Researcher: The target is a bacterial DUF1801 domain-containing protein: MQTNPKVDEFMDELEHPLKEELQVVRRIILEANPKMTEDIKWGGPTFSYGKNMATLTVRTKKFVHLFFQEGASIKDNSGLLDGDAEHVRVARFHSMEEVEEKKDDLVAVVEEFVRMQEAE

The starting antibody Fv, numbered sequentially along each chain, is: VH: EVQLVESGGGLVQPGGSLRLSCAASGFTFSYYVMHWVRQAPGKGLEWVAGIETDDDNTYYADSVKGRFTISADTSKNTAYLQMNSLRAEDTAVYYCARLGSPRQNGEGYWGQGTLVTVSS VL: DIQMTQSPSSLSASVGDRVTITCRASQDIGDYLAWYQQKPGKAPKLLISWADNLESGVPSRFSGSGSGTDFTLTISSLQPEDFATYYCQQGLNYPLTFGQGTKVEIK

Computed backbone of the complex, before any changes:
């Protein structure tokens, strides 16, 4: 797995109480599918395959916040993707324990997103 | 520190054109969406336009679509608002801002504003 | 489009009073709500982001609450420097929208 130096530098400079959790979520996404890429957009790490899938919105300090602009379109049987908005969904992780608990669910969301992009 | 400095305001006749500039510093410009917000004398705040500075995706309020064009030059860390077919109701202070917006929440940085007066 | 409705449009209060301003979104915006303070002739200043996150350097007498559609800005003990107009702003969807503003006047 090869990381983007821009994202590495951004994370190195980041002050956040859940920085380790952010890095683990980042790793889970990138390892879930080797075709997944990352960049810095919208002021945070953003993950893509063909289209942008999700952004870590690092300004909230209460939890790890993963924002899916078109998350309503991603099939999710687990309830990881939360919200009632027409398009937007979010995933939240409050601790390392929660990251590990939800890891398989996050991997499933990433693989579904990739499958959707490949079907288009 | 984040700094945003607008320029280019002035007096213009109805139907005229004006170009506003927003010089940005203190952050990596290409990582963010930049916005213009206006405030008519004695009135509230109205969002006008936004641009993803790295890929030039643009967003406009209905009131300005077809007349205003937002752009960005990442080599100069500068956003622009080209205003054509100006009307009296476009009279306002125009602010450049980095706002809470999709994927880019948790912030609100503003320039000092530049006055545009459209008068016959 | 998401309409943001602020209440009241203006109020007068004394130094030391508790002031409450409300903002209602026409659709569920989660916690994608900011509060700004604007003094005459100045640009808006961010007070609260994420509905309840107090920004660095903002006095602790300011607080925000709510999620979904109903949001509140509270000033627990009004000070003379709090004379200003306050705006809420949703950041979930384009077009970005602001409440119409609440002017707070000191008696």
């Amino acid at each position: 797995m090869q990381t983007n130096p821009k994202v590495d530098e951004f994370m190195d400079e980041l002050e956040h109480p859940l920085k380790e959790e952010l890095q683990v979520v980042r790793r889970i996404i990138l390892e879930a599918n080797p075709k997944m890429t990352e960049d810095i957009k919208w002021g945070g790490p953003t993950f893509s395959y063909g289209k942008n899938m999700a952004t870590l919105t690092v300004r909230t300090k209460k939890f790890v916040h993963l924002f899916f602009q078109e998350g309503a379109s991603i099939k999710d049987n687990s309830g990881l993707l939360d919200g009632d908005a027409e398009h937007v969904r979010v995933a939240r992780f409050h601790s390392m324990e929660e990251v590990e608990e939800k890891k398989d669910d996050l991997v499933a969301v990433v693989e579904e997103f990739v499958r959707m992009q490949e079907a288009e | 520190e984040v700094q945003l400095v607008e320029s280019g305001g002035g007096l213009v006749q109805p139907g005229g054109s004006l170009r506003l500039s927003c010089a940005a510093s203190g952050f990596t410009f290409s990582y963010y969406v930049m916005h213009w917000v206006r405030q008519a004398p004695g009135k509230g705040l109205e969002w006008v336009a936004g641009i993803e500075t790295d890929d030039d995706n643009t967003y406009y309020a209905d009131s300005v679509k077809g007349r205003f064009t937002i752009s960005a030059d990442t080599s100069k860390n500068t956003a622009y608002l080209q205003m054509n077919s100006l009307r009296a109701e476009d009279t306002a202070v125009y602010y450049c801002a980095r706002l809470g917006s999709p994927r880019q929440n948790g912030e609100g940085y503003w320039g000092q504003g530049t006055l545009v007066t459209v008068s016959s | 489009d998401i309409q943001m409705t602020q209440s009241p449009s203006s109020l007068s209060a004394s130094v030391g009073d508790r002031v409450t301003i409300t903002c209602r979104a026409s659709q569920d915006i989660g916690d994608y709500l900011a509060w700004y303070q604007q003094k005459p002739g100045k640009a808006p200043k961010l007070l609260i982001s994420w509905a309840d996150n107090l920004e660095s350097g903002v006095p602790s007498r300011f607080s925000g609450s709510g999620s979904g559609t109903d949001f509140t800005l509270t000033i627990s003990s009004l000070q003379p420097e709090d004379f200003a107009t306050y705006y809420c702003q949703q950041g979930l969807n384009y077009p970005l929208t602001f409440g119409q503003g609440t002017k707070v006047e000191i008696k």

Modeller: All structures and binding effects here are computed estimates, untested by experiment.

Researcher: The first trial is heavy-chain Arg103→Leu. The arginine lies against the target's Trp42, Phe67 and Gln69. What happens?

Modeller: The variant is predicted to bind far worse and cannot be placed reliably on the target, so the start remains the running best. Those aromatic rings may favor a long, positively charged neighbor.

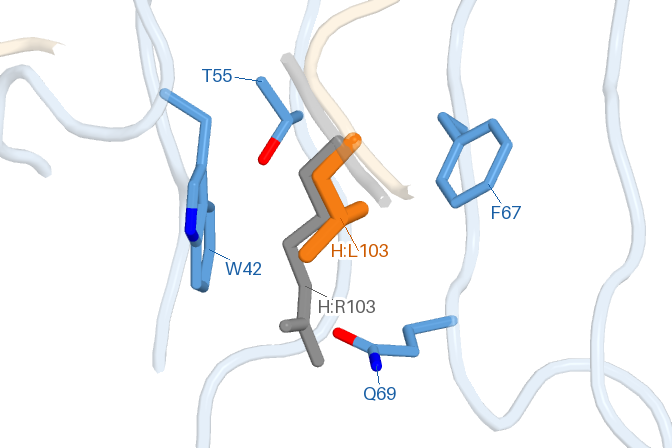
Heavy-chain Arg103→Leu, old side chain gray and new orange, with target Trp42, Phe67 and Gln69 in blue. Each close-up shows one of several predicted models, with close polar atoms joined by dashes; some don't hold up in repeat predictions, and the text doesn't count them.

Researcher: What about heavy-chain Pro102→Val + Arg103→Lys + light-chain Tyr32→Phe? Pro102 only grazes the arginine's partners, while Tyr32 rests on target Phe67.

Modeller: This is a better predicted binder and becomes the running best. Val102 grazes target Phe67, Lys103 meets Trp42, and Phe32 contacts Val88 and Val90. Heavy-chain Asn105 gains a hydrogen bond to the target's Trp42 backbone. Lysine preserves the charge and phenylalanine plausibly suits the valines, but no swap earns the credit alone.

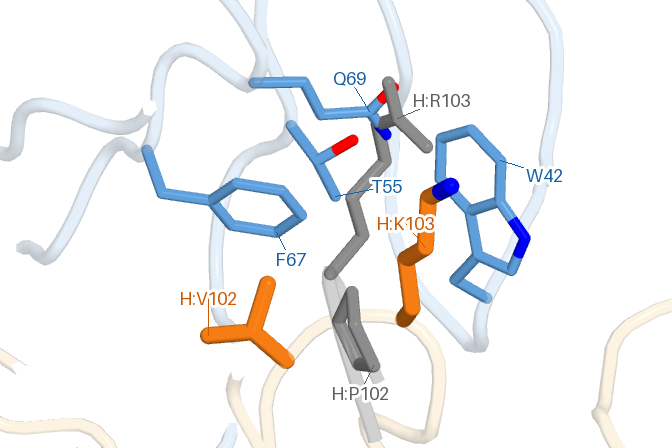
Heavy-chain Pro102→Val + Arg103→Lys beside target Trp42, Phe67 and Gln69.

Researcher: And heavy-chain Thr53→Pro + Lys103→Gly + light-chain Asn53→Leu? Thr53 has no lasting contact and Lys103 touches target Trp42. Asn53 meets target Thr60 and hydrogen-bonds to the backbone of Arg59 and Lys61.

Modeller: Together they are expected to reduce affinity and are dropped. Pro53 makes no stable contact, Gly103 only brushes target Thr57 and Phe67, and Leu53 keeps just Thr60. Losing either lysine's reach or asparagine's hydrogen bonds could be responsible.

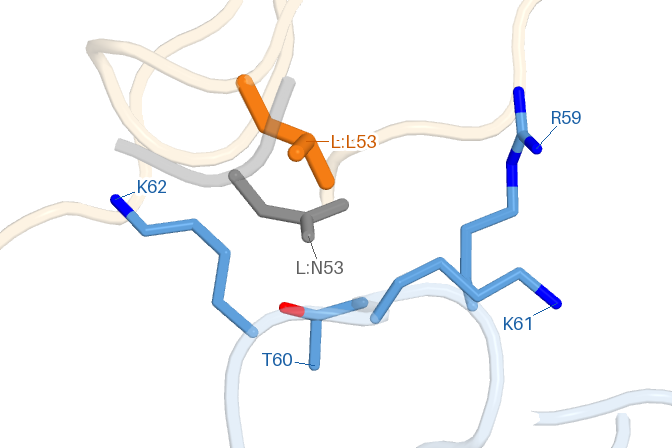
Light-chain Asn53→Leu beside target Arg59, Thr60 and Lys61.

Researcher: How does heavy-chain Tyr31→Arg + light-chain Leu92→Phe fare? Tyr31 sits against target Lys6, Phe10 and Ile40, with backbone hydrogen bonds to Trp42 and Gly43. Leu92 touches target Val88.

Modeller: It is expected to be a much weaker binder, with no dependable placement, and is set aside. Arginine may be repelled by target Lys6, or phenylalanine may crowd Val88.

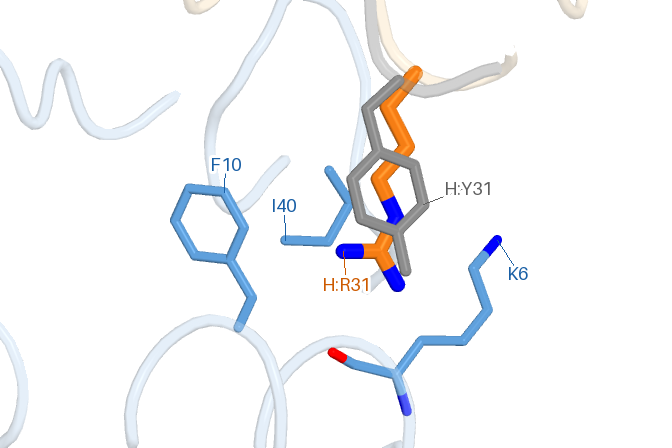
Heavy-chain Tyr31→Arg, overlaid on the earlier pose, with target Lys6, Phe10 and Ile40.

Researcher: Heavy-chain Glu107 lies against target Arg59 and makes a backbone hydrogen bond to it. What does Glu107→Met do?

Modeller: It is predicted to be very harmful, so glutamate stays. No clear binding arrangement emerges. Methionine offers similar length without charge, suggesting that attraction to the arginine matters.

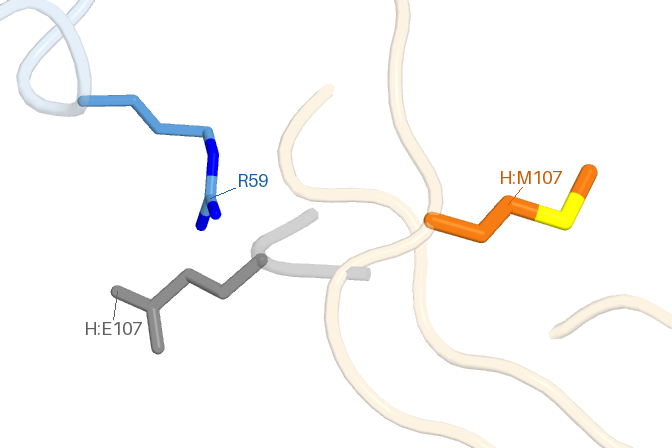
Heavy-chain Glu107→Met, overlaid on the earlier pose, with target Arg59.

Researcher: Light-chain Trp50 covers target Thr57, Thr60, His65 and Phe67, with a backbone hydrogen bond to Arg92. What about Trp50→Thr?

Modeller: It is predicted to bind about equally well, and the running best stands. Thr50 hydrogen-bonds to target Thr60, and light-chain Phe32 picks up target His65, perhaps offsetting the loss of the large ring.

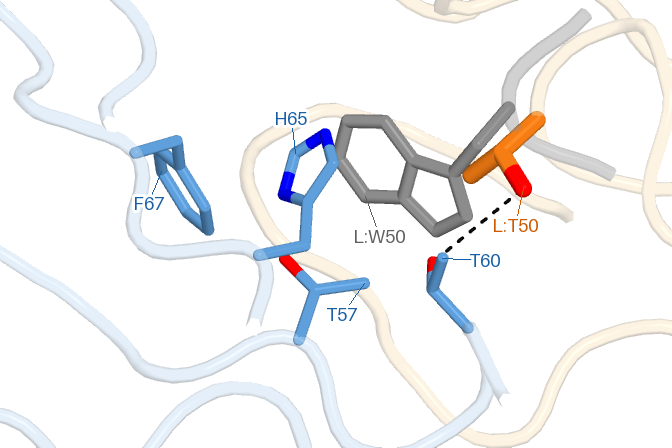
Light-chain Trp50→Thr among target Thr57, Thr60, His65 and Phe67.

Researcher: The next trial is heavy-chain Gln104→Asn + light-chain Asp52→Leu. Gln104 has no persistent contact, and Asp52 forms a salt bridge with target Arg92. The result?

Modeller: The pair is expected to enhance affinity and is carried forward. Asn104 skims target Trp42 and Gly43, while Leu52 holds no contact. These contacts do not explain the gain.

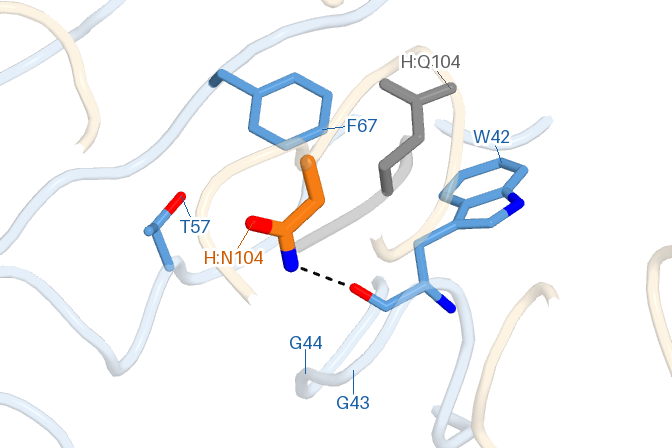
Heavy-chain Gln104→Asn near target Trp42, Gly43 and Gly44.

Researcher: Heavy-chain Tyr32 rests on target Gly43. What comes of Tyr32→Phe?

Modeller: A poorer predicted binder, so tyrosine stays. Phenylalanine still meets Gly43. The hydroxyl seems useful, though the contacts do not show why.

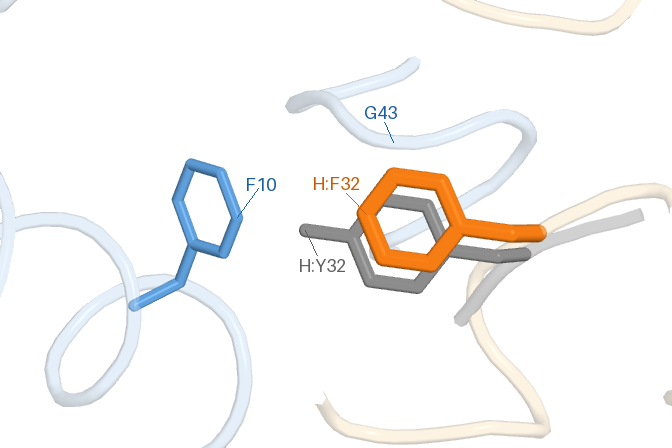
Heavy-chain Tyr32→Phe with target Phe10 and Gly43.

Researcher: And heavy-chain Asn104→Asp + Glu107→Phe? Asn104 skims target Trp42 and Gly43, and Glu107 now forms a salt bridge with Arg59.

Modeller: This is predicted to bind much worse and is discarded. Its position on the target is uncertain. Removing the charge facing Arg59 is again a likely cause, although Asp104 may contribute.

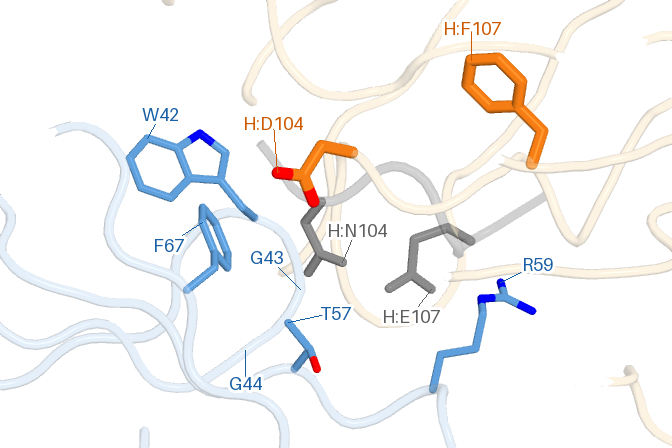
Heavy-chain Asn104→Asp + Glu107→Phe with target Trp42, Gly43 and Arg59.

Researcher: Light-chain Gly30 has no stable target contact. What does Gly30→Asn change?

Modeller: The swap is predicted to be helpful and joins the running best. Asn30 hydrogen-bonds to the target's Arg92 and Asp82 backbone and lies against Val90. A small, neutral amide probably bridges polar groups that glycine cannot reach.

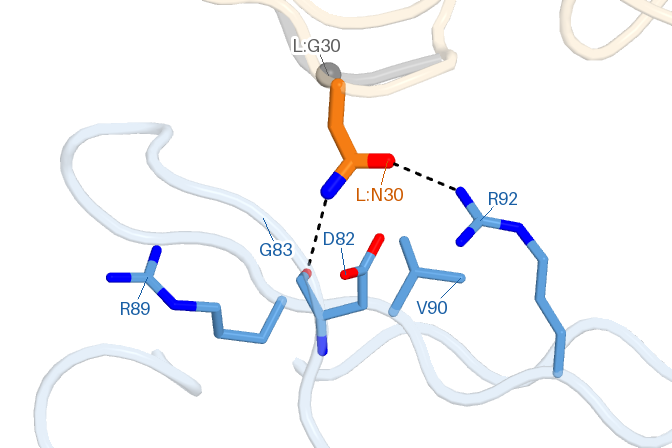
Light-chain Gly30→Asn beside target Asp82, Val90 and Arg92.

Researcher: How about heavy-chain Glu52→Asp + light-chain Asn53→Leu? Glu52 grazes target Trp42, while Asn53 still holds the target backbone at Arg59 and Lys61.

Modeller: They are expected to reduce affinity sharply, and neither is kept. Asp52 gains a hydrogen bond to target Trp42, but Leu53 merely leans on Arg59. Leucine's side chain cannot replace the amide's hydrogen bonds, which is the likelier cost.

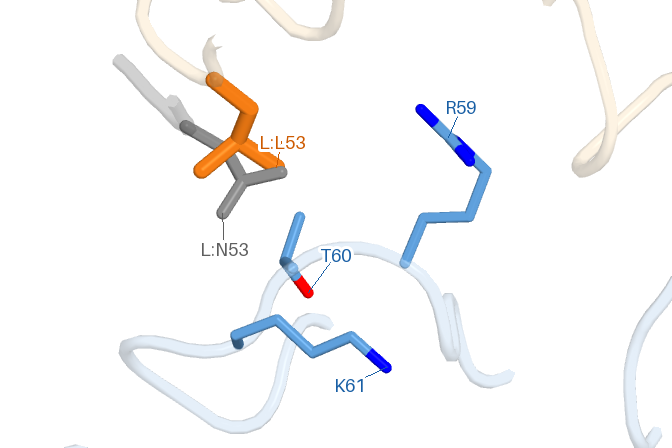
Light-chain Asn53→Leu with target Arg59, Thr60 and Lys61.

Researcher: What of heavy-chain Glu52→Asp + Asp54→Ser + light-chain Ser56→Ala? Glu52 grazes target Trp42, Asp54 forms a salt bridge with Lys41, and Ser56 brushes Lys61.

Modeller: The set is predicted to be harmless but no improvement, so it is not adopted. Asp52 again bonds to target Trp42, Ser54 loses the bridge, and Ala56 still brushes Lys61. Gain and loss may cancel. This also points toward light-chain Leu53 as the previous trial's problem.

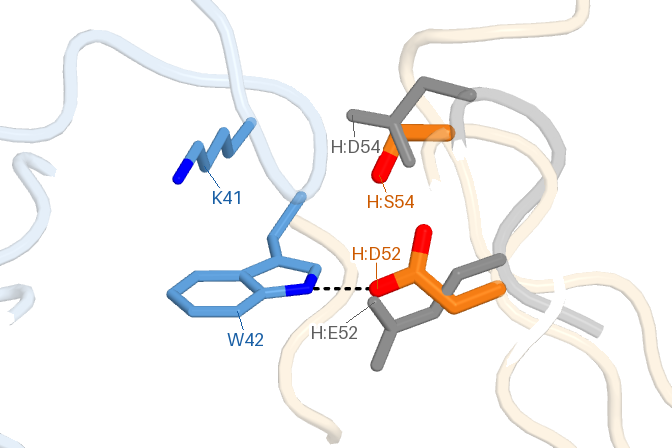
Heavy-chain Glu52→Asp + Asp54→Ser beside target Lys41 and Trp42.

Researcher: Light-chain Asp28 touches target Ala85 and the similarly charged Asp84. How does Asp28→Tyr do?

Modeller: It is expected to be a weaker binder, so aspartate remains. Tyrosine keeps both contacts without the repulsion, but light-chain Asn30 loses target Asp82 and Val90. The bulky ring may disturb that neighbor.

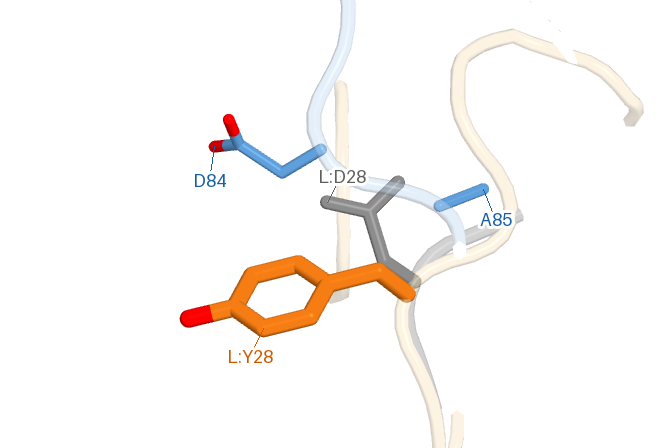
Light-chain Asp28→Tyr beside target Asp84 and Ala85.

Researcher: And heavy-chain Asn105→Ser + light-chain Asn30→Arg? Asn105 rests on target Trp42, and Asn30 links Asp82, Val90 and Arg92.

Modeller: That is a far poorer predicted binder, leaving the running best unchanged. Ser105 only grazes target Arg59. Arg30 forms a salt bridge with target Asp82 and touches Gly83, but approaches the positive Arg92. Repulsion there, or the lost Trp42 contact, may outweigh the bridge.

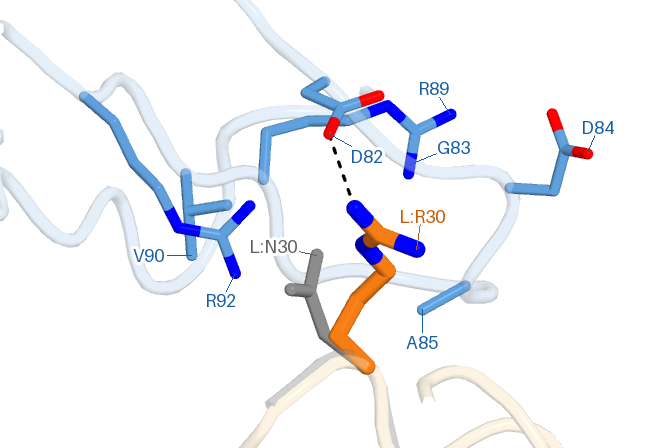
Light-chain Asn30→Arg near target Asp82, Gly83 and Arg92.

Researcher: What about light-chain Phe32→Ile + Asn53→Leu? Phe32 contacts target Phe67 and Val88, and Asn53 holds the stretch from Arg59 to Lys61.

Modeller: The pair is predicted to be strongly harmful and is dropped. Ile32 retains only target Phe67, and Leu53 only Thr60. Every trial with Leu53 loses ground, which implicates the missing hydrogen bonds, though that swap never appears alone.

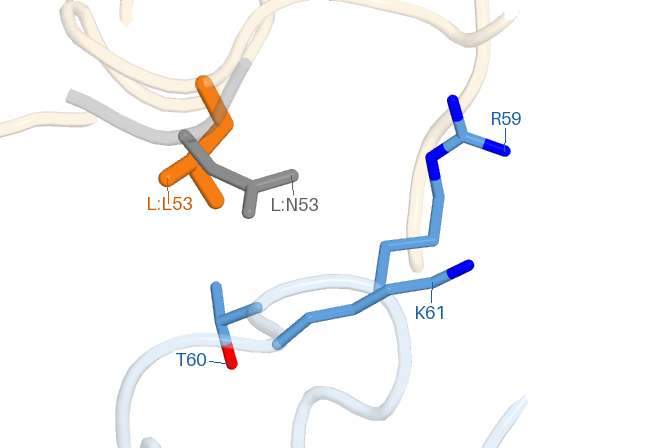
Light-chain Asn53→Leu against target Arg59, Thr60 and Lys61.

Researcher: Which design is best overall?

Modeller: It carries heavy-chain Pro102→Val + Arg103→Lys + Gln104→Asn and light-chain Gly30→Asn + Tyr32→Phe + Asp52→Leu. It is predicted to bind far better than the start, with a confidently modelled interface: VH: EVQLVESGGGLVQPGGSLRLSCAASGFTFSYYVMHWVRQAPGKGLEWVAGIETDDDNTYYADSVKGRFTISADTSKNTAYLQMNSLRAEDTAVYYCARLGSVKNNGEGYWGQGTLVTVSS VL: DIQMTQSPSSLSASVGDRVTITCRASQDINDFLAWYQQKPGKAPKLLISWALNLESGVPSRFSGSGSGTDFTLTISSLQPEDFATYYCQQGLNYPLTFGQGTKVEIK

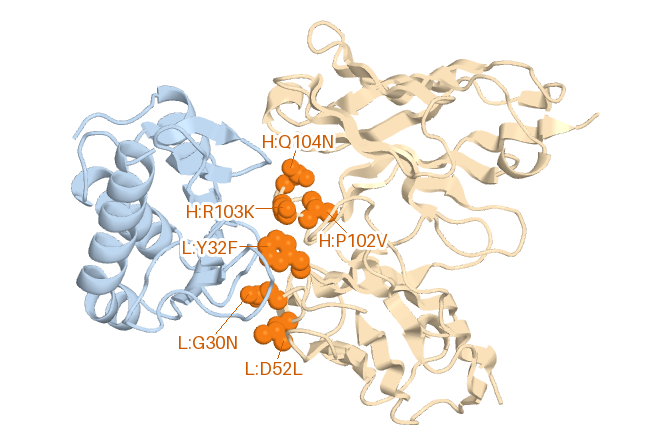
The final complex, target pale blue and binder pale orange, with changed side chains as orange spheres.

Researcher: What does this target want from a binder?

Modeller: On the heavy chain, the predictions favor an acid at 107 facing target Arg59 and tyrosine at 32 over Gly43. Less directly, they support tyrosine at 31 against target Lys6, Phe10 and Ile40, a long positive side chain at 103 near Phe67, and small amides at 104 and 105 beside Trp42.

On the light chain, they favor asparagine at 30, bridging target Asp82 and Arg92, and probably at 53, bonding to the Arg59 and Lys61 backbone. Phenylalanine at 32 appears to suit target Phe67 and Val88, while position 50 accepts tryptophan or threonine.

They argue against hydrophobic replacements at heavy-chain 103 and 107 or light-chain 53, and against bulky side chains at light-chain 28 and 30. Salt bridges appear unequal in value: those from heavy-chain Asp54 and light-chain Asp52 can go alongside other swaps, whereas heavy-chain Glu107 is best preserved.